# Mutational analysis of a minibinder against MraZ

The target was the transcriptional regulator MraZ from Limisphaerales.

Target sequence: MHTFGVMSNNGSEVYYLLEHRHTVDDKGRVSIPADWRAPEGQETTFFLILWDKGDQPPCLMGLPPSGMQELLRRLQSLSLSDSKAESLQRLLARSAKVTADKVGRIRLPAQLAKAANLGRDVVLKGMVFRFQIWNPEYYAQVEAKDLEQRDESHKLI

Starting binder sequence: SKLSPEERQRQLVALLMAFFAFLFGSSVSAEDDEDDEEAEDRYFKQAEAFMKQFNALLAEYKAAQ

Co-folded model of the target and the binder:
């Protein structure tokens, strides 16, 4: 029996990597990349949160259940008068649990998809411990702005 | 109300735990069901009602500080 119980913990952090471009079908379903799914025989579940950061267009943020539990723990640890606590509460009110079907598709809640202006084509952006679902035109705007800001920083060096 | 800060905090935590149970106890299925649009509307209206209740209690807590 090894103290590498850390190795036996290899049972499950999913890392959400790369960008994936998919279509949304006429029932509002989108395929989840195979590497983002739970192991065979287990249910793939995410929480989708409308992410509306004031200086960017909206997207859906996707979290595994462990990520949502972490948000709850942070909310419990914050001062009730903290403005971050109020912001987190508003995000939770604009979230929903989704469960994939046997072929790895999730159905986007219509109200969240509409609020994020999601159409037939979406970008699934991995962010290691979470992911985002974007309108492709909004994603192009965010990527262009991020590149511009990095160039400004490099000029300061 | 004359609730102590600790009693108000317990109420706020209890309401948040109830909402968390609501959030985890509801799921959007990938199955084909066109009737779910009205169920989805009820779900999000209920989530907004929770937030209004929570924010009202929070405002009372802040005013009592």
């Amino acid at each position: 029996m090894h103290t590498f119980g850390v190795m036996s913990n290899n049972g499950s952090e999913v890392y959400y990597l790369l960008e994936h471009r998919h279509t949304v079908d006429d029932k509002g379903r989108v395929s989840i990349p195979a590497d983002w799914r739970a192991p065979e025989g287990q249910e793939t579940t995410f929480f989708l949160i409308l992410w509306d950061k004031g200086d960017q267009p909206p997207c859906l943020m996707g979290l595994p259940p462990s990520g949502m539990q972490e948000l709850l723990r942070r909310l419990q640890s914050l001062s009730l008068s903290d403005s971050k606590a109020e912001s987190l509460q508003r995000l939770l009110a604009r979230s929903a649990k989704v469960t994939a079907d046997k072929v790895g598709r999730i159905r986007l809640p219509a109200q969240l998809a509409k609020a994020a202006n999601l159409g037939r084509d979406v970008v699934l952006k991995g962010m290691v411990f979470r992911f985002q679902i974007w309108n492709p035109e909004y994603y192009a705007q965010v990527e262009a702005k991020d590149l511009e800001q990095r160039d400004e920083s490099h000029k300061l060096i | 109300s004359k609730l102590s800060p600790e009693e108000r905090q317990r109420q706020l935590v209890a309401l948040l735990m109830a909402f968390f149970a609501f959030l985890f106890g509801s799921s959007v299925s990938a199955e084909d069901d066109e009737d779910d649009e009205e169920a989805e509307d009820r779900y999000f209206k209920q989530a907004e009602a929770f937030m209004k209740q929570f924010n009202a209690l929070l405002a009372e807590y802040k005013a009592a500080q």

Every statement about binding here rests on computed structure predictions, not on laboratory measurement.

## Q9->F, F20->Y, Y43->N

When it came to Q9->F, F20->Y and Y43->N, predicted binding to the target got far worse, and the starting design remained the parent sequence. In that parent, Q9 and F20 in helix 1 rested against the target's L80 and L72. Y43 in helix 2 touched A96 and hydrogen-bonded through its side chain to the backbone of the target's S95. The variant could not be placed reliably on the target, so its new contacts cannot be read. One possible factor was the polar hydroxyl that F20->Y brought close to a greasy leucine.

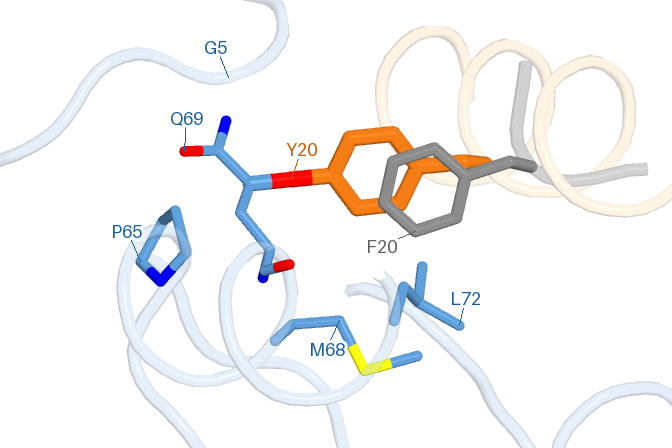
Close-up of F20->Y with the old side chain in gray, the new one in orange and the target's G5, P65, M68, Q69 and L72 in blue. Each close-up shows one of several predicted models, with close polar atoms joined by dashes; the text goes by what most predictions agree on, which may be fewer bonds.

## L16->F, F24->I, Y43->I

The target was paired with the L16->F, F24->I, Y43->I variant, which was modelled to associate far less readily than the parent sequence. The parent was kept. Its L16, in helix 1, touched the target's L75. F24, in the same helix, packed against F47, M68 and Q69, while its backbone hydrogen-bonded to K97. Y43 again supplied the side-chain bond to the S95 backbone. Once more no dependable placement emerged. Isoleucine cannot make the hydrogen bond of Y43, which may have contributed, but the three mutations were not separated.

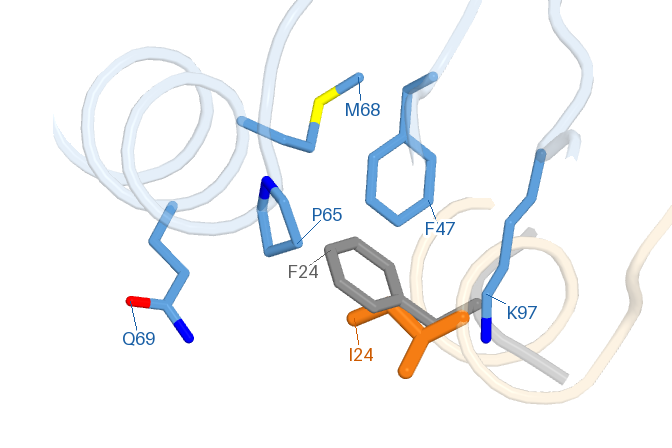
Close-up of F24->I beside the target's F47, P65, M68, Q69 and K97.

## F19->M, S26->T, A47->M

The F19->M, S26->T, A47->M variant was predicted to gain affinity for the target, and it became the new parent sequence. F19 in helix 1 had met only the target's L92, whereas M19 reached Q89, L92 and A93. A47 in helix 2 had touched A93, and M47 added L92. In the loop, residue 26 made only slight contact with K97 before and after. The likeliest reason for the gain was the larger nonpolar surface of the two methionines, though their shares were not resolved.

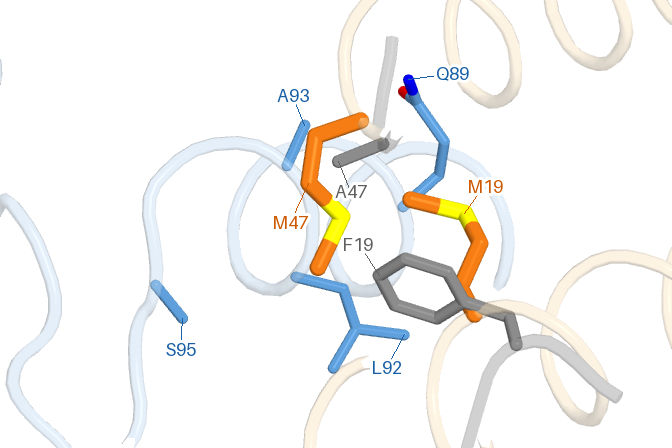
Close-up of F19->M and A47->M beside the target's Q89, L92, A93 and S95.

## S29->M, D32->S

With S29->M and D32->S applied, predicted binding to the target was presumably maintained, at about the parent's level, and the parent sequence stayed. Both positions lie in the loop. The S29 backbone had hydrogen-bonded to the target's R107; M29 instead packed against R107 and P109. S32 lost the salt bridge that D32 had made with K27, and nearby S27 and V28 lost hydrogen bonds to K97 and T99. The new nonpolar contact may have offset these polar losses.

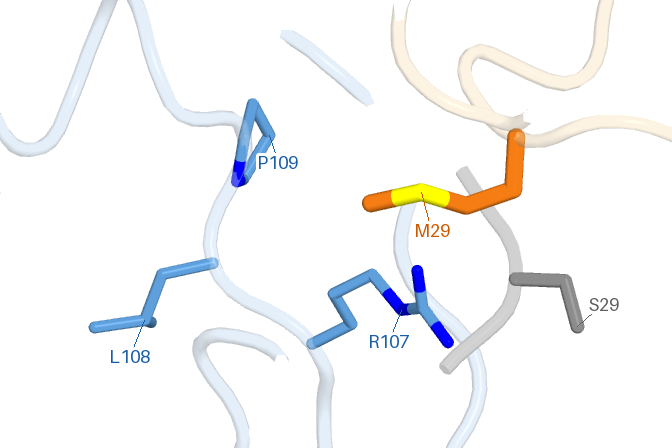
Close-up of S29->M, with the old binder laid onto the new pose, beside the target's R107, L108 and P109.

## L23->V, N55->E

For the L23->V, N55->E variant, binding was expected to be about on par with the parent sequence's, so the parent was retained. L23 in helix 1 had touched the target's F47, S95 and A96; the shorter V23 kept only F47. N55 in helix 2 had made marginal contact with Q89, and E55 made none that lasted. V23 was still nonpolar, which may be why the smaller side chain was tolerated. F20 also picked up M68.

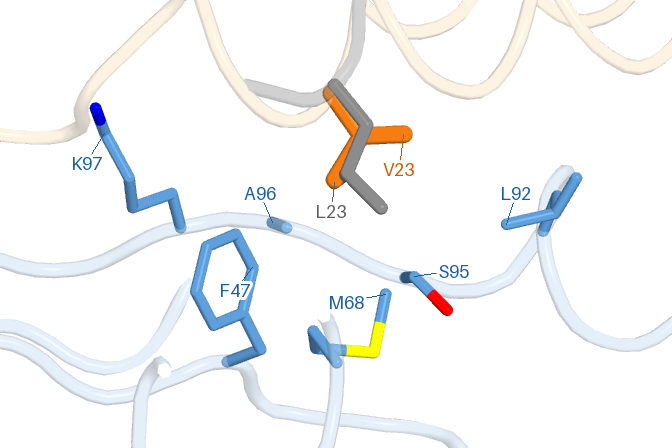
Close-up of L23->V beside the target's F47, M68, L92, S95, A96 and K97.

## F24->D, V28->D, F44->I

Under F24->D, V28->D and F44->I, the computed affinity of the binder moved downward, and the parent sequence was unchanged. D24 gained a salt bridge with the target's K97 but gave up F47, M68 and Q69. In the loop, D28 formed a salt bridge with R107 while losing its packing there and on V98. In helix 2, F44 had covered P109, Q111 and L112, and I44 kept only Q111. The binder's D36 also lost its own salt bridge with R107. Placing charge where F24 had met greasy residues probably cost more than the new salt bridges returned.

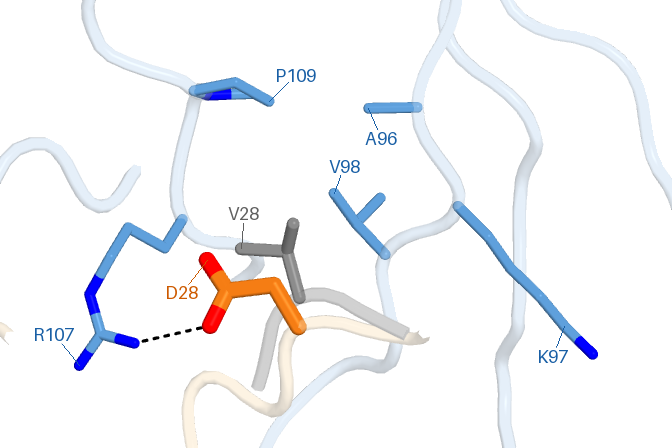
Close-up of V28->D beside the target's A96, K97, V98, R107 and P109.

## V13->I, E31->A, L58->M

When it came to V13->I, E31->A and L58->M, predicted binding to the target stayed about where it was, and the parent sequence was kept. In helix 1, I13 made firmer contact with the target's L80 than V13 had. In the loop, residue 31 remained marginal, near D101. In helix 2, M58 leaned on E86 just as L58 had. The nonpolar swaps were conservative, which fits the small effect.

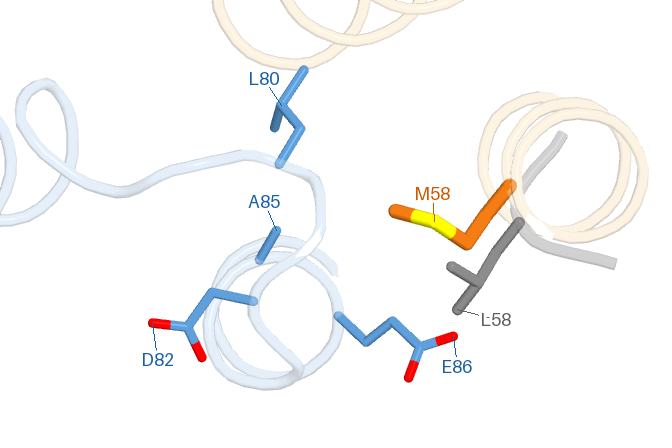
Close-up of L58->M beside the target's L80, D82, A85 and E86.

## F20->M, V28->A, E40->R

The target was paired with the F20->M, V28->A, E40->R variant, which was modelled to associate less readily than the parent sequence. The parent stayed. M20 held on to the target's L72 and L92 and exchanged L75 for Q76. A28 lost its packing on V98 and R107 and its backbone hydrogen bonds with T99. In helix 2, the E40 side chain had hydrogen-bonded to the backbone of A110 and Q111; R40 lost those bonds and sat near R107. Repulsion between two positive charges is a plausible contributor.

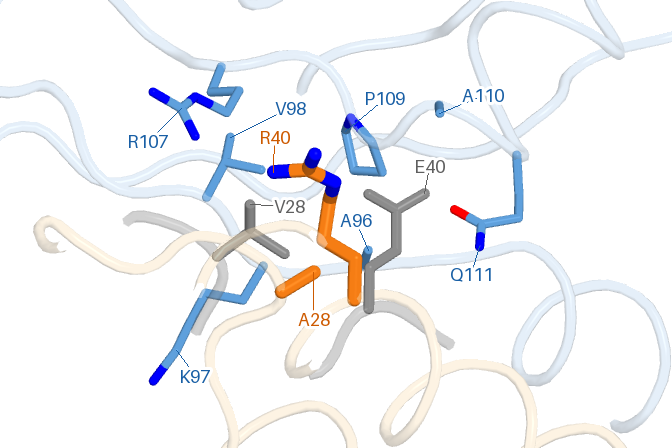
Close-up of V28->A and E40->R beside the target's A96, K97, V98, R107, P109, A110 and Q111.

## D32->W, D36->Y

The D32->W, D36->Y variant was predicted to keep roughly the affinity of the parent sequence, which was not replaced. Two salt bridges disappeared: D32 in the loop with the target's K27, and D36 in helix 2 with R107. W32 found no lasting contact, while Y36 still packed against R107. That remaining contact may have softened the loss of charge pairing.

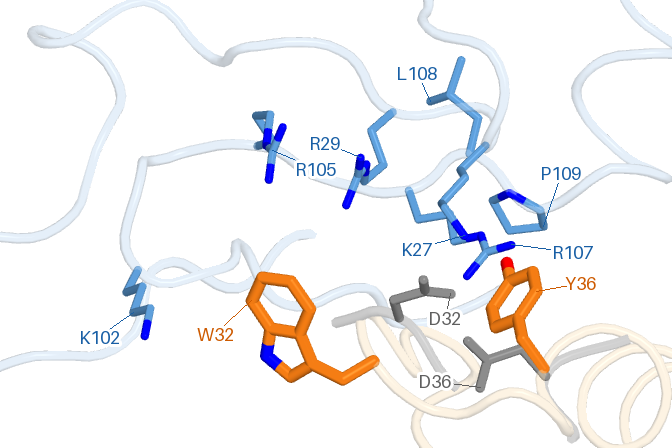
Close-up of D36->Y and D32->W beside the target's K27, R29, K102, R105, R107, L108 and P109.

## L23->Y, F24->Y, E31->D

With L23->Y, F24->Y and E31->D applied, predicted binding to the target was presumably much reduced, and the parent sequence stayed. The contacts do not explain so large a drop. Y23 kept the target's F47, S95 and A96 and added M68 and L92. Y24 lost only Q69 and kept its backbone hydrogen bond to K97. D31 remained marginal. Two extra polar hydroxyls among greasy residues may have carried a cost that a list of contacts does not show.

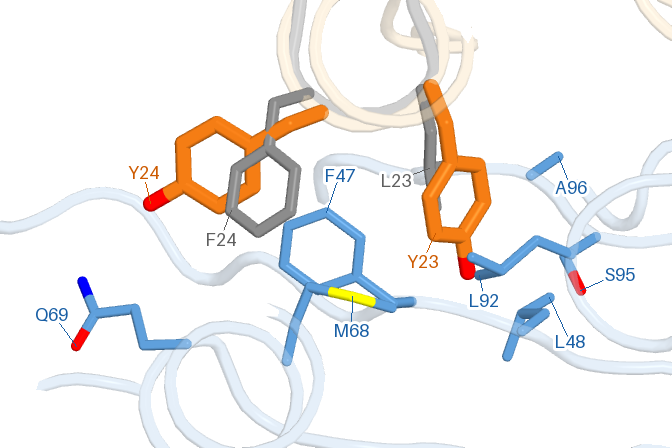
Close-up of L23->Y and F24->Y beside the target's F47, L48, M68, Q69, L92, S95 and A96.

## V28->I, M51->S, K62->R

For the V28->I, M51->S, K62->R variant, binding was expected to be stronger than the parent sequence's, and it became the new parent. In the loop, I28 kept the backbone hydrogen bonds with the target's K97 and T99 and shifted its packing from V98 and R107 to P109. In helix 2, S51 swapped packing on Q89 and A93 for a hydrogen bond to Q89. Near the end of that helix, K62 had made marginal contact with E86, and R62 formed a salt bridge with it. This pairing of opposite charges may have helped, but no single mutation can be credited.

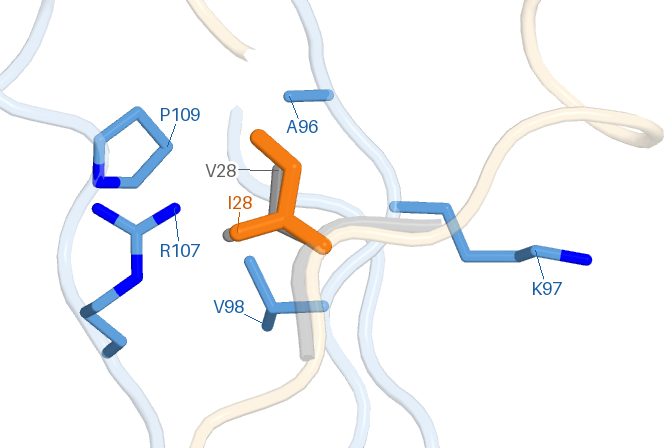
Close-up of V28->I beside the target's A96, K97, V98, R107 and P109.

## E31->N, E40->L, Y43->I

Under E31->N, E40->L and Y43->I, the computed affinity of the binder moved downward, and the parent sequence was kept. N31 lost a hydrogen bond to the backbone of the target's K102. L40 still touched P109 but lost the side-chain bonds to the backbone of A110 and Q111. I43 made no lasting contact, giving up S95 and A96. The common thread was the loss of polar side chains that had been hydrogen-bonding, a likely though unseparated cause.

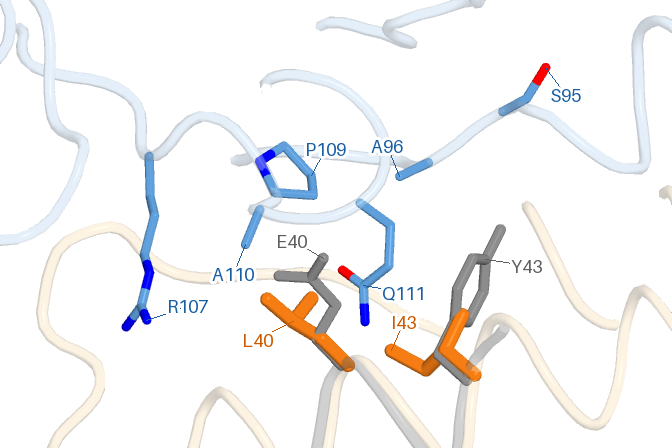
Close-up of E40->L and Y43->I beside the target's S95, A96, R107, P109, A110 and Q111.

## A30->G, D36->V

When it came to A30->G and D36->V, predicted binding to the target stayed about where it was, and the parent sequence was retained. In the loop, A30 had touched the target's R29, D101 and I106 and shared backbone hydrogen bonds with T99; G30 kept none of this. V36 still packed against R107 but lost the salt bridge. The binder's D33 formed a new one with R107, which may have compensated.

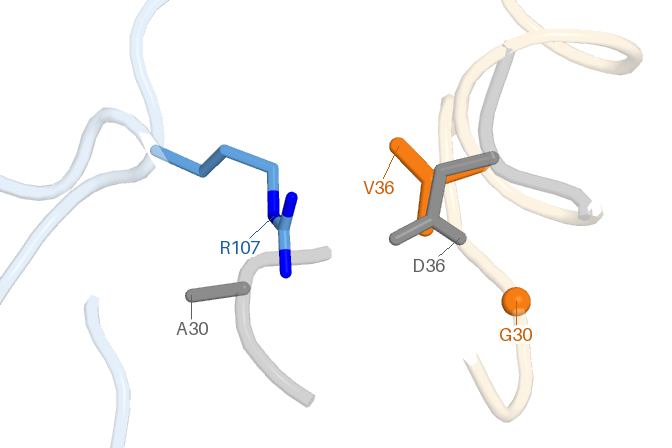
Close-up of A30->G and D36->V, with the old binder laid onto the new pose, beside the target's R107.

## F24->L, A30->G, D41->E

The target was paired with the F24->L, A30->G, D41->E variant, which was modelled to associate about as readily as the parent sequence. The parent stayed. L24 kept the target's F47 and its backbone hydrogen bond to K97 but lost M68 and Q69, while the binder's F20 gained M68. G30 retained only marginal contact with T99, and E41 in helix 2 was as peripheral as D41. Leucine, unlike aspartate, kept position 24 nonpolar, which may explain the tolerance.

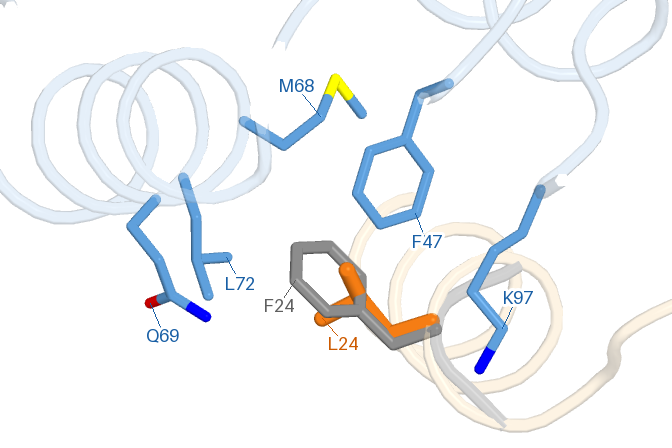
Close-up of F24->L beside the target's F47, M68, Q69, L72 and K97.

## L16->F, D41->E, F44->L

The L16->F, D41->E, F44->L variant was predicted to lose affinity for the target, so the parent sequence was kept. F16 in fact gained contacts, adding the target's L80 and L92 to L75, A85, L88 and Q89. L44 kept Q111 but lost P109 and L112, and E41 lost its slight contact with Q111. Losing the broad aromatic face of F44 is a reasonable suspect, though L16->F was not tested apart from it.

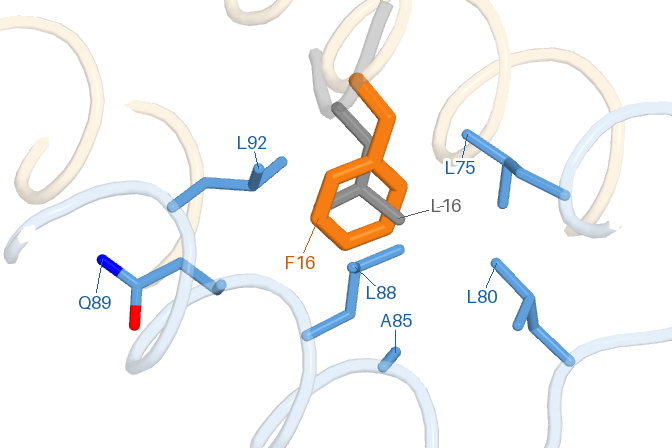
Close-up of L16->F beside the target's L75, L80, A85, L88, Q89 and L92.

## F20->L, S27->T, D41->E

With F20->L, S27->T and D41->E applied, predicted binding to the target was presumably maintained, at about the parent's level, and the parent sequence stayed. L20 kept the target's L72 and L92 but lost L71 and L75. In the loop, T27 packed against T99 and hydrogen-bonded to K97 instead of T99. E41 made no lasting contact. L20 remained nonpolar, which suits its leucine-rich surroundings.

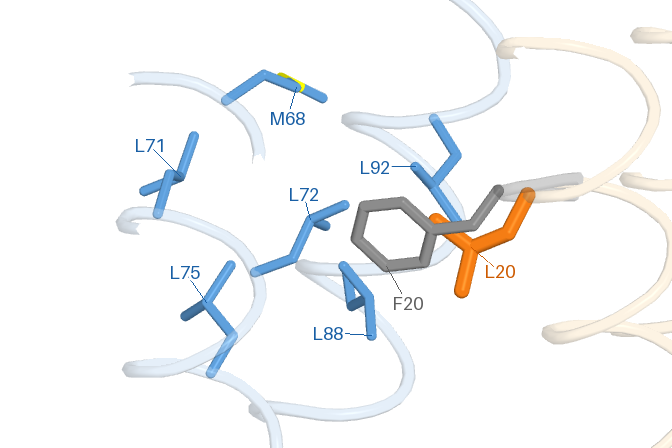
Close-up of F20->L beside the target's M68, L71, L72, L75, L88 and L92.

## Q9->F, E40->W

For the Q9->F, E40->W variant, binding was expected to be stronger than the parent sequence's, and it became the new parent. Q9 had made marginal contact with the target's L80; F9 packed against L80, S81 and D82. W40 gave up the bonds to the backbone of A110 and Q111 but covered A96, V98 and P109. R62 added a salt bridge with D82, while S27 and I28 lost hydrogen bonds to K97 and T99. The added aromatic surface at both ends plausibly outweighed those losses.

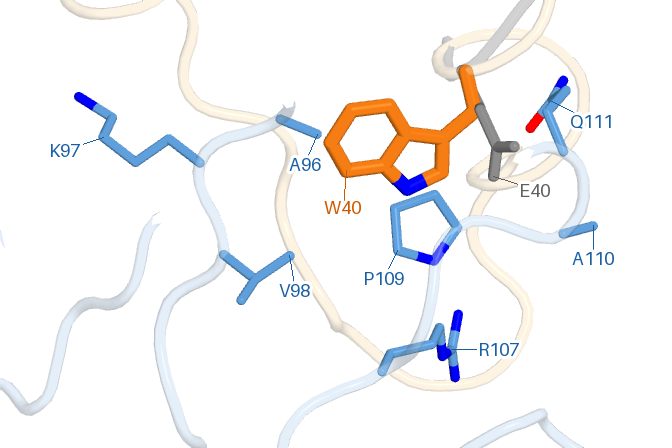
Close-up of E40->W beside the target's A96, K97, V98, R107, P109, A110 and Q111.

## F24->L, D36->V

Under F24->L and D36->V, the computed affinity of the binder barely moved, and the parent sequence was kept. L24 again held the target's F47 and the backbone bond to K97 without M68 or Q69. V36 touched R107 without a salt bridge, and D32 lost its salt bridge with R29. A new backbone hydrogen bond from T26 to K97 may have made up part of the difference.

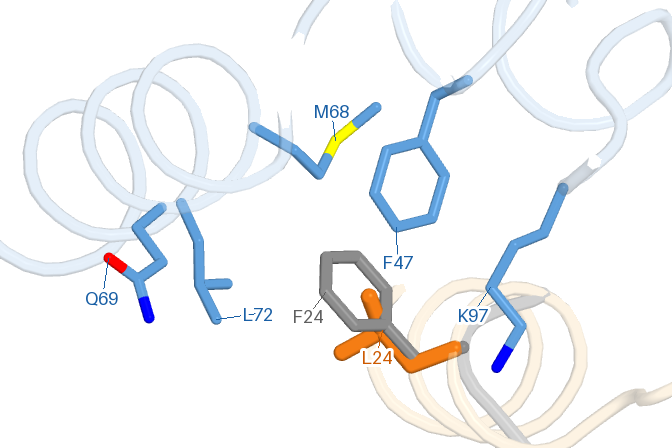
Close-up of F24->L beside the target's F47, M68, Q69, L72 and K97.

## The overall best sequence

The Q9->F, E40->W variant, which also carried the mutations adopted earlier, finished as the best design. Its predicted binding was far stronger than that of the starting sequence.

Final binder sequence: SKLSPEERFRQLVALLMAMFAFLFGTSISAEDDEDDEEAWDRYFKQMEAFSKQFNALLAEYRAAQ

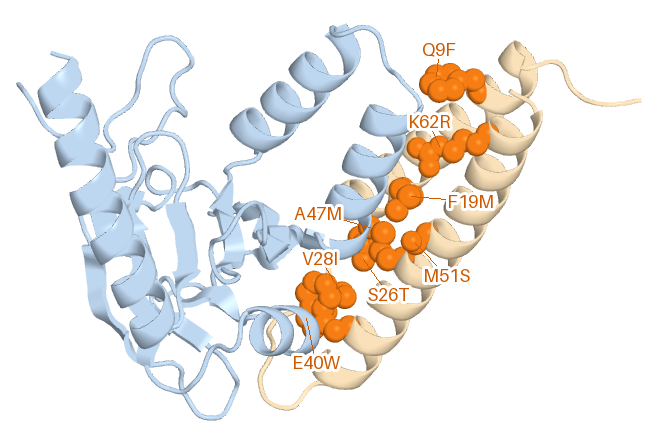
The whole final complex, with the target in pale blue, the binder in pale orange and the side chains that differ from the start as orange spheres.

## What this target wants from a binder

The predictions favor a nonpolar stripe along helix 1. Positions 20, 23 and 24 face the target's F47, M68, L72 and L92. Leucine at 20 or 24 and valine at 23 were tolerated, whereas sets that placed tyrosine or aspartate there lost ground. Nonpolar character alone was no guarantee, since F20->M and F24->I also appeared in losing sets.

Methionines at 19 and 47 suit the surface around Q89, L92 and A93. Aromatic residues are favored at 9, against L80, and at 40, against A96, V98 and P109. Phenylalanine at 9 also appeared in a losing set, so its partners matter. At 40, arginine and leucine both came with losses, and a positive charge near the target's R107 is best avoided.

Y43, with its side-chain bond to the S95 backbone, and F44, against P109 and L112, are best left alone: every set that changed either one was predicted to be worse, though always alongside other mutations. An arginine at 62 suits the acidic E86 and D82.

The loop and its neighbor D36 appear more forgiving. Salt bridges from D32 and D36, and several loop hydrogen bonds, could vanish at little predicted cost. Isoleucine at 28 came with a gain, while alanine and aspartate there came with losses. The predictions therefore favor securing the nonpolar and aromatic contacts first, then adding charge only where the target offers its opposite.